A phenylalanine on a helix of the bacterial electron transport complex subunit RsxB sits at the heart of this site, with both chains of an antibody Fv gathered around it. Every structure and binding outcome here is a computer prediction rather than a measurement.

Target sequence: MSRKNKGKNKVTVYPDWCKGCGICVEFCPGKVLGLSLEGKAVVEREEDCIRCGFCELHCPDFAIVVSDKEPMENGLSEKDAETAPPKKKAGKGA

Starting Fv: VH: QVQLVQSGAEVKKPGASVKVSCKAFGYTFTSHVIHWVRQAPGQGLEWVGWILLYNGITNYAQKFQGRVTMTRDTSISTAYMELSRLRSDDTAVYYCARRGGYNAALAIWGQGTMVTVSS VL: DIQMTQSPSSVSASVGDRVTIACRASESVNTLLNWYQQRPGKAPQLLIYAAKELESGVPSRFSGSGSGTDFTLTINSLQPEDFATYYCQQGMYKSWTFGGGTKLEIK

A model of the two together, with the target as the first chain:
Amino acid sequence: MSRKNKGKNKVTVYPDWCKGCGICVEFCPGKVLGLSLEGKAVVEREEDCIRCGFCELHCPDFAIVVSDKEPMENGLSEKDAETAPPKKKAGKGA
Amino acid sequence: QVQLVQSGAEVKKPGASVKVSCKAFGYTFTSHVIHWVRQAPGQGLEWVGWILLYNGITNYAQKFQGRVTMTRDTSISTAYMELSRLRSDDTAVYYCARRGGYNAALAIWGQGTMVTVSS
Amino acid sequence: DIQMTQSPSSVSASVGDRVTIACRASESVNTLLNWYQQRPGKAPQLLIYAAKELESGVPSRFSGSGSGTDFTLTINSLQPEDFATYYCQQGMYKSWTFGGGTKLEIK
Repeated sequence: MSRKNKGKNKVTVYPDWCKGCGICVEFCPGKVLGLSLEGKAVVEREEDCIRCGFCELHCPDFAIVVSDKEPMENGLSEKDAETAPPKKKAGKGA
Repeated sequence: QVQLVQSGAEVKKPGASVKVSCKAFGYTFTSHVIHWVRQAPGQGLEWVGWILLYNGITNYAQKFQGRVTMTRDTSISTAYMELSRLRSDDTAVYYCARRGGYNAALAIWGQGTMVTVSS
Repeated sequence: DIQMTQSPSSVSASVGDRVTIACRASESVNTLLNWYQQRPGKAPQLLIYAAKELESGVPSRFSGSGSGTDFTLTINSLQPEDFATYYCQQGMYKSWTFGGGTKLEIK
């Protein structure tokens, strides 16, 4: 069950918004999130995300988005997507 | 083995405070959260709150706001729950618990601490 | 706060029976629904996490199902050691909530 859902989720953290409370790190079932040296949430094990919704709901800074992992289209890469402005209205396919 | 060991039973009078300890063994204390859950005699489980151990941030159930304080002492790997202005309906077994390795559910529980509040 | 309703509050059954216990949340909890077993005089033990996933060491006669608001714990082929109280618990919202419990009694 959980292995079937792994690898299907894109987890994005916007570090400029994150104030480092650590809630998402400690409550993530798959330990997808950790803290950087700067005390900000970072994605460490994206493939282990089960799409439970906890981190999005409980982030007081609204700094975390989980979306469907999409094929590379129109030239965007994961590096470019991480630095791009957030799409505030992006749908979650599920 | 990961283990949580709690302080012994307490008998208190109404209006007093109680401080229950929860000592952790077998893992890095500061890398997890400790939850507190109570159970009155013959009743169900009731979540009291949690504390993040590395920074001390807490979250309490509404009914305990203003009466409960959760702290930790990382030098002795111990979390604490203090409940003040005790009433007879605070009589319960108080458990500490923490998450498992693959889930945030409460996989590891202390043995429980009976707190009796009576005149 | 979110309400967690378990039914039935108690059930009597015989060894070998199939037993189902229902848990309903007043709001969606996605899959963050856990089940615990508590034997008399003991601390609770985690049975099922994330609605359907068996905790390590839990016999395969236990299974969980559901998502959103409606969840079920099933025990196939009840054994004498399954005499206990069962609690569901949501871990989705700020205040975690347990259901009221279902006491399983062996006939």

Numbering runs sequentially along each chain, not by an antibody scheme. That phenylalanine is target F27, initially surrounded by heavy-chain V33, H35, W50 and A104 and light-chain W96. CDR-H2 lies along target C21 to E26, CDR-L1 and CDR-L3 cover the stretch from C52 to H58, and CDR-L2 faces the target's N-terminus. Each trial modifies the best design so far, called the parent.

Should heavy-chain W50A + light-chain M92V be made, predicted recognition of the target deteriorates. In the parent, the tryptophan rests against target I23 and F27, while the methionine lies on G53 and L57 and hydrogen-bonds through its backbone to H58. Smaller side chains plausibly give up packing, but the variant cannot be placed reliably, and neither substitution can be blamed alone.

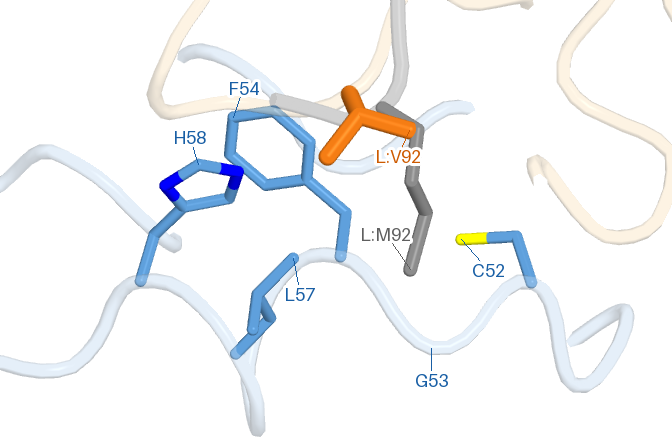
Light-chain M92V, laid onto the parent's pose, by target C52, G53, F54, L57 and H58, with the old side chain gray, the new one orange and target residues blue. Here and below, any dashes link polar atoms that lie close in one sampled model; the description keeps to bonds found in a majority of the models.

For light-chain K52D, the computed call on binding is strongly favorable. This CDR-L2 lysine merely leans on target M1, whereas the aspartate forms a salt bridge with K4. Light-chain N30 also gains a hydrogen bond to the backbone of target R51. An acid presumably suits the basic N-terminus much better than another positive charge, and this variant becomes the parent.

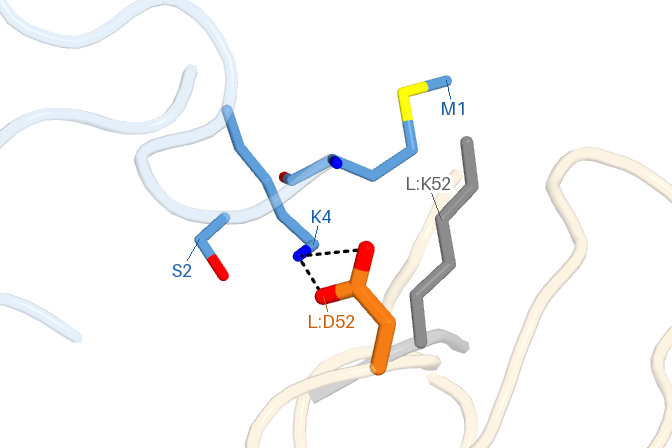
Light-chain K52D with target M1, S2 and K4.

The heavy-chain G101D + light-chain W96F variant is predicted to be a stronger binder than the parent. Locally little changes: the aspartate, like the glycine, only grazes target K31, and the smaller ring still meets F27. New contacts appear elsewhere, including backbone hydrogen bonds from heavy-chain V33 and N103 to target E26 and P29 respectively. The loops may settle better, though the credit cannot be divided. Both substitutions are kept.

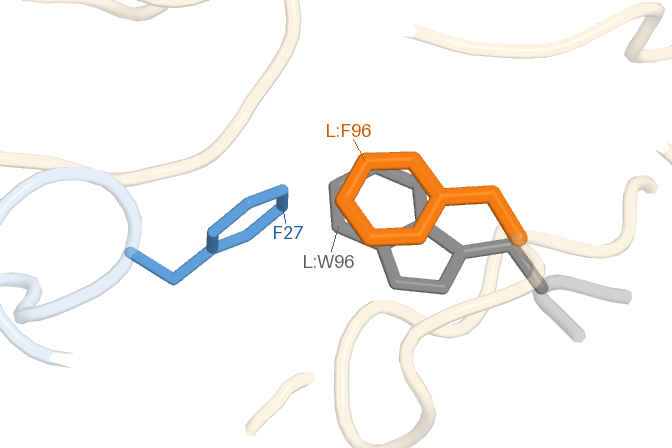
Light-chain W96F beside target F27.

Incorporating light-chain N30G is expected to reduce affinity. The CDR-L1 asparagine sits against target C52 and hydrogen-bonds to its backbone, while glycine holds no lasting contact. Losing that polar anchor is the likely cost, and the parent stands.

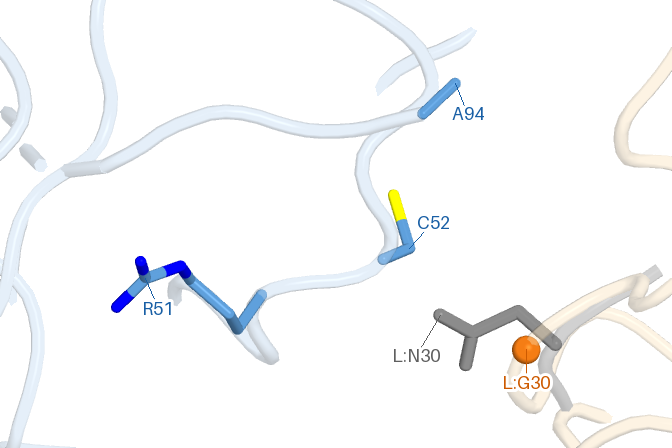
Light-chain N30G with target R51, C52 and A94.

Against the target, heavy-chain T30L + light-chain M92E performs worse than the parent in the prediction. The heavy-chain position hardly reaches target E26 with either residue. The glutamate keeps the backbone hydrogen bond to target H58 but loses the methionine's packing, which in this parent involves C52 and G53. That suggests a charge is a poor replacement here, although the pair does not isolate it.

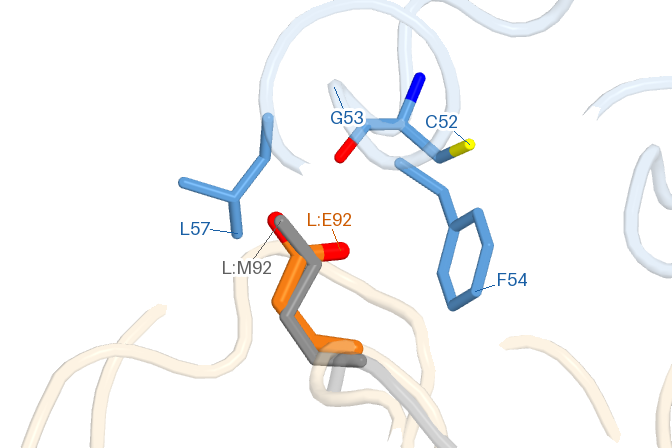
Light-chain M92E with target C52, G53, F54 and L57.

What heavy-chain N103Y does to predicted binding is reduce it. The CDR-H3 asparagine shares a backbone-to-backbone hydrogen bond with target P29; the tyrosine only brushes that proline. Heavy-chain R99 also loses its bond to P29 and ends up near the like charge of target K31. The bulky ring probably shifts the loop, which is how a side-chain change can break a backbone contact.

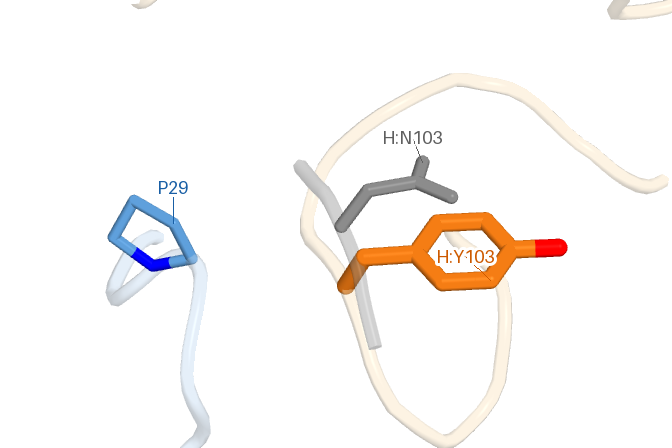
Heavy-chain N103Y beside target P29.

Should light-chain G91L be made, recognition is expected to deteriorate. Neither residue at this CDR-L3 position does more than skim target F54. Light-chain F96 gains packing on that ring, but heavy-chain R99 and N103 lose their hydrogen bonds to target P29, and light-chain Y93 comes off target H58. The added bulk seems to act indirectly, by unsettling its neighbors.

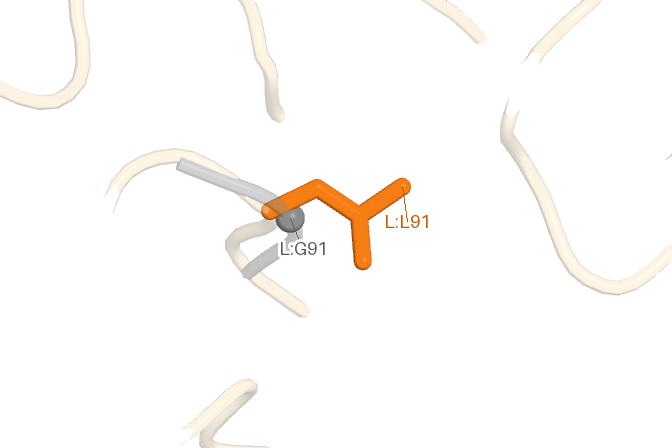
Light-chain G91L, with no target residue close enough to draw.

When heavy-chain A104W is evaluated, the predicted effect on binding is strongly unfavorable. In the parent, this CDR-H3 alanine lies just within reach of target F27 and P29. Tryptophan does press against P29, but heavy-chain R99 and N103 lose their bonds to it, and heavy-chain H35 leaves target F27. The space appears too tight for an indole.

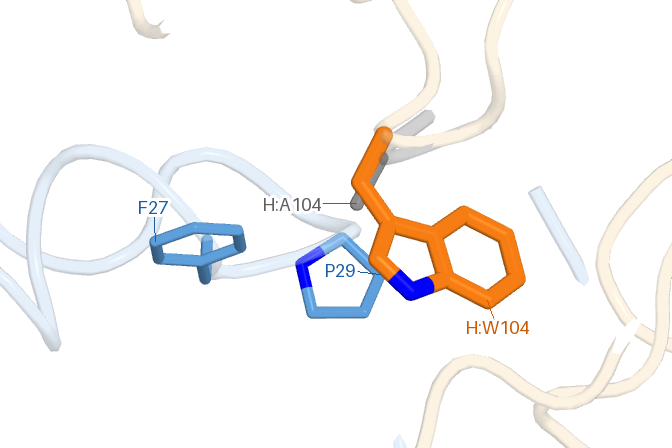
Heavy-chain A104W with target F27 and P29.

The heavy-chain W50I + light-chain K94S variant is modelled as a far weaker binder than the parent. The tryptophan covers target I23 and F27, and the lysine lies along I23 and H58. There is no trustworthy structure of the variant to inspect. Both trials that remove heavy-chain W50 lose ground, which suggests its broad ring matters, but each carries a second substitution.

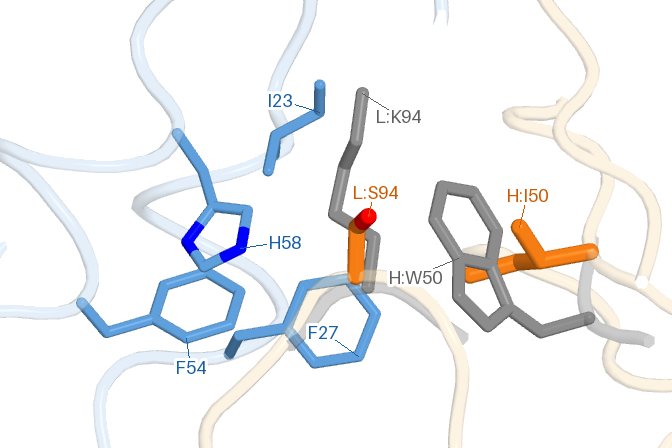
Heavy-chain W50I + light-chain K94S with target I23, F27, F54 and H58.

Incorporating heavy-chain L52V + light-chain L32E is predicted to reduce affinity sharply. The heavy-chain leucine contacts target I23 and E26, and the light-chain leucine covers C52 and F54. A carboxylate could be costly on that nonpolar patch, but the variant's placement is uncertain and the two effects cannot be separated.

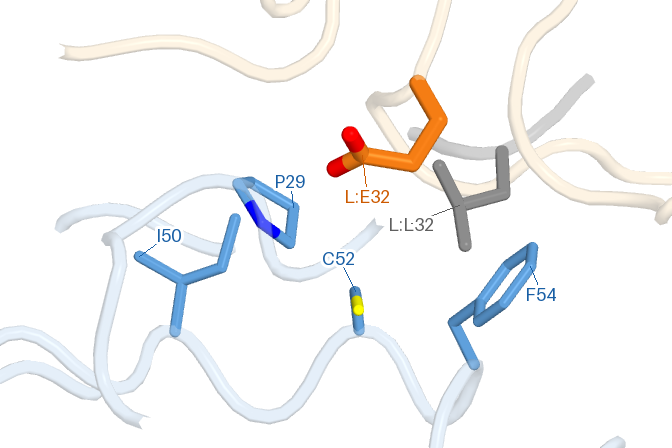
Light-chain L32E with target P29, I50, C52 and F54.

On its own, light-chain L32A is computed to perform far worse than the parent. Alanine keeps no steady hold on the target where leucine rested on C52 and F54, and a new backbone hydrogen bond from light-chain K94 to target H58 does not compensate. This trial isolates the position and points to hydrophobic packing as the leucine's contribution.

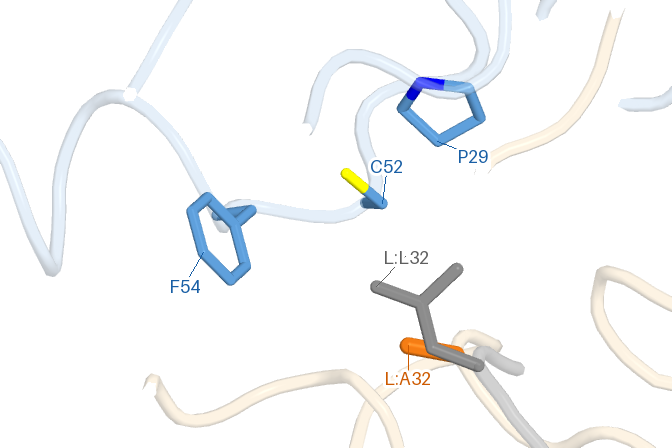
Light-chain L32A with target P29, C52 and F54.

What heavy-chain L52V + light-chain L32Y does to modelled binding is reduce it greatly. No dependable pose shows what replaces the leucines' contacts with target I23, E26, C52 and F54. Tyrosine may be too large for the light-chain site, but heavy-chain L52V is never tested alone and could share the blame. Both leucines stay.

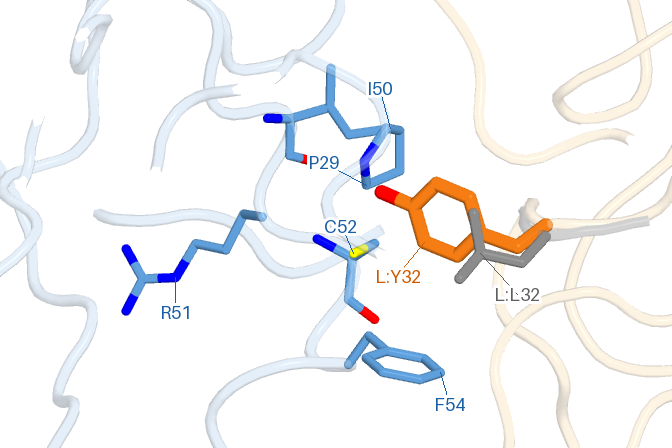
Light-chain L32Y, laid onto the parent's pose, with target P29, I50, R51, C52 and F54.

Should heavy-chain V33A + light-chain E53D be made, predicted recognition improves. The glutamate scarcely reaches target S2 and R3, whereas the shorter aspartate nestles against S2, hydrogen-bonds to its backbone and forms a salt bridge with K4. The alanine keeps a backbone hydrogen bond to target E26 and trades packing on F27 for E26. Better placement of the same charge is an attractive explanation, though either substitution may contribute. Both pass into the parent.

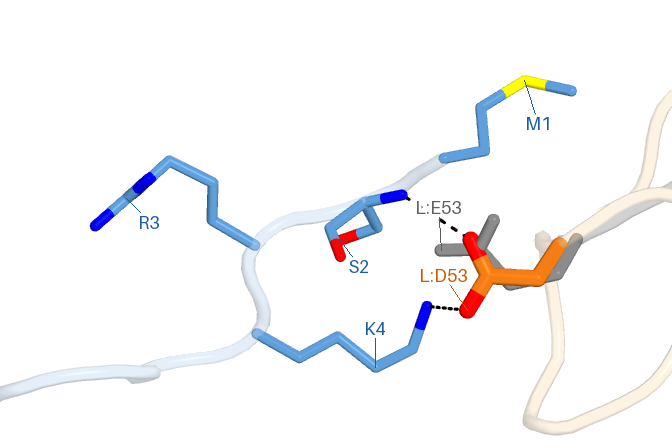
Light-chain E53D with target M1, S2, R3 and K4.

For heavy-chain Y54L, the computed call on binding is neutral. The CDR-H2 tyrosine hydrogen-bonds to the backbone of target G20, C21 and G22 and lies against G22 and L35; leucine retains only a glancing contact with L35. The contacts do not explain why so little changes. The parent keeps its tyrosine.

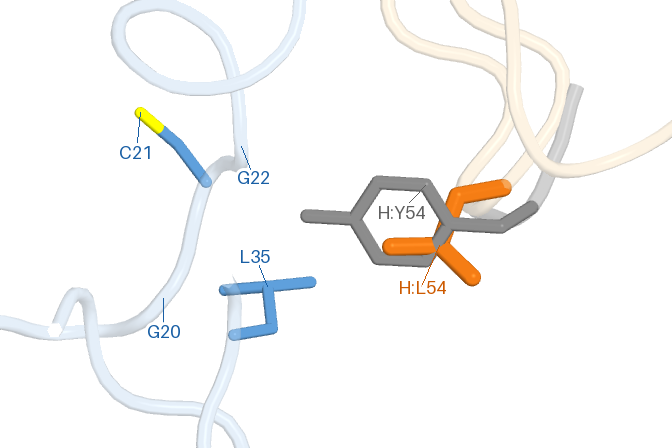
Heavy-chain Y54L with target G20, C21, G22 and L35.

The heavy-chain H32Y + light-chain Y93S variant is predicted to bind more strongly than the parent. In CDR-H1, a histidine at the fringe of target E26 and K31 becomes a tyrosine that lies against K31 and hydrogen-bonds to it, while heavy-chain D101 loses its backbone bond to that lysine. The serine gives up packing on target L57 and H58. The new hold on K31 may outweigh those losses, but neither substitution is tested separately. Both are carried forward.

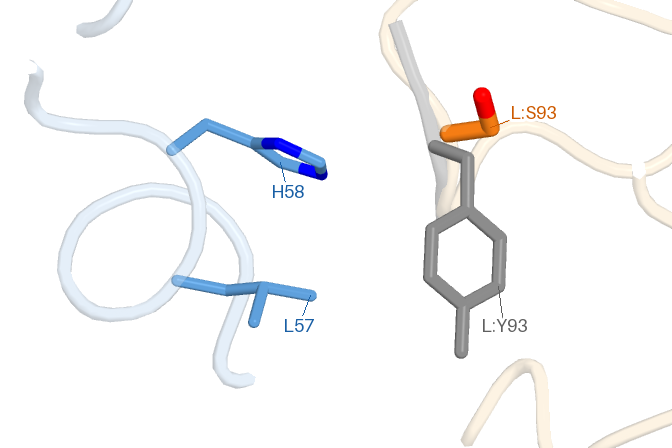
Light-chain Y93S with target L57 and H58.

Incorporating heavy-chain R99S is expected to lower affinity. The CDR-H3 arginine hydrogen-bonds to the backbone of target E26, C28 and P29, where the helix ends. Serine bonds to E26 and K31 instead, and heavy-chain Y32 and Y102 lose their hold on that lysine. A long, positive hydrogen-bond donor probably suits the exposed carbonyls better, and the arginine stays.

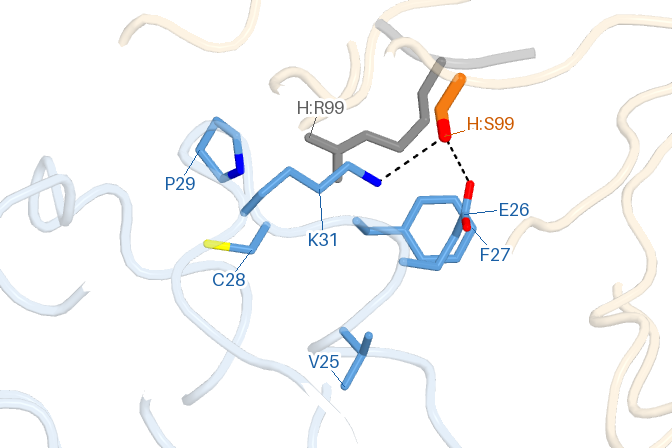
Heavy-chain R99S with target V25, E26, F27, C28, P29 and K31.

The best design of the series, predicted to bind far better than the start, carries heavy-chain H32Y + V33A + G101D and light-chain K52D + E53D + Y93S + W96F.

Its sequence: VH: QVQLVQSGAEVKKPGASVKVSCKAFGYTFTSYAIHWVRQAPGQGLEWVGWILLYNGITNYAQKFQGRVTMTRDTSISTAYMELSRLRSDDTAVYYCARRGDYNAALAIWGQGTMVTVSS VL: DIQMTQSPSSVSASVGDRVTIACRASESVNTLLNWYQQRPGKAPQLLIYAADDLESGVPSRFSGSGSGTDFTLTINSLQPEDFATYYCQQGMSKSFTFGGGTKLEIK

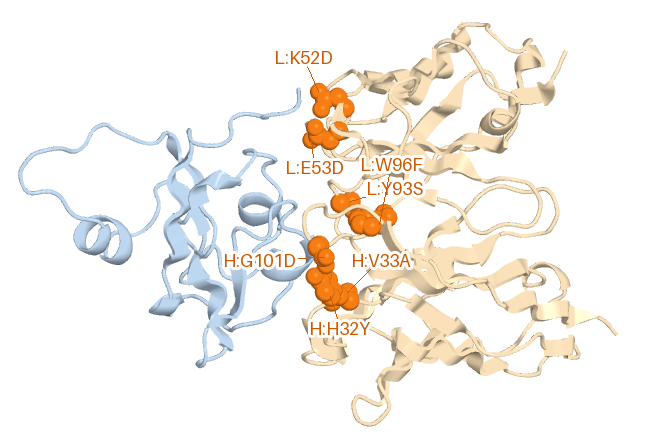
The whole final complex, with the target pale blue, the binder pale orange and side chains that differ from the start as orange spheres.

The predictions favor a binder with a nonpolar center and well-placed polar groups around it. Target I23 and F27 take aromatic packing from heavy-chain W50, joined at F27 by heavy-chain H35 and light-chain F96. Target C52 and F54 favor the leucine at light-chain 32, flanked by light-chain N30 bonding to the target backbone and, less certainly, by the uncharged light-chain M92. The basic N-terminus, particularly target K4, favors aspartate at light-chain 52, the clearest single gain, and probably at 53 too. The target backbone from E26 to P29 is best served by heavy-chain R99 and N103, with a heavy-chain tyrosine at 32 a plausible partner for target K31.

The changes to avoid are a positive charge facing the N-terminus, trimming light-chain N30, light-chain L32 or heavy-chain R99, and probably shrinking heavy-chain W50. Added bulk at heavy-chain 103 or 104 or light-chain 91 is also disfavored: in each modelled case it costs CDR-H3 its hydrogen bonds to target P29.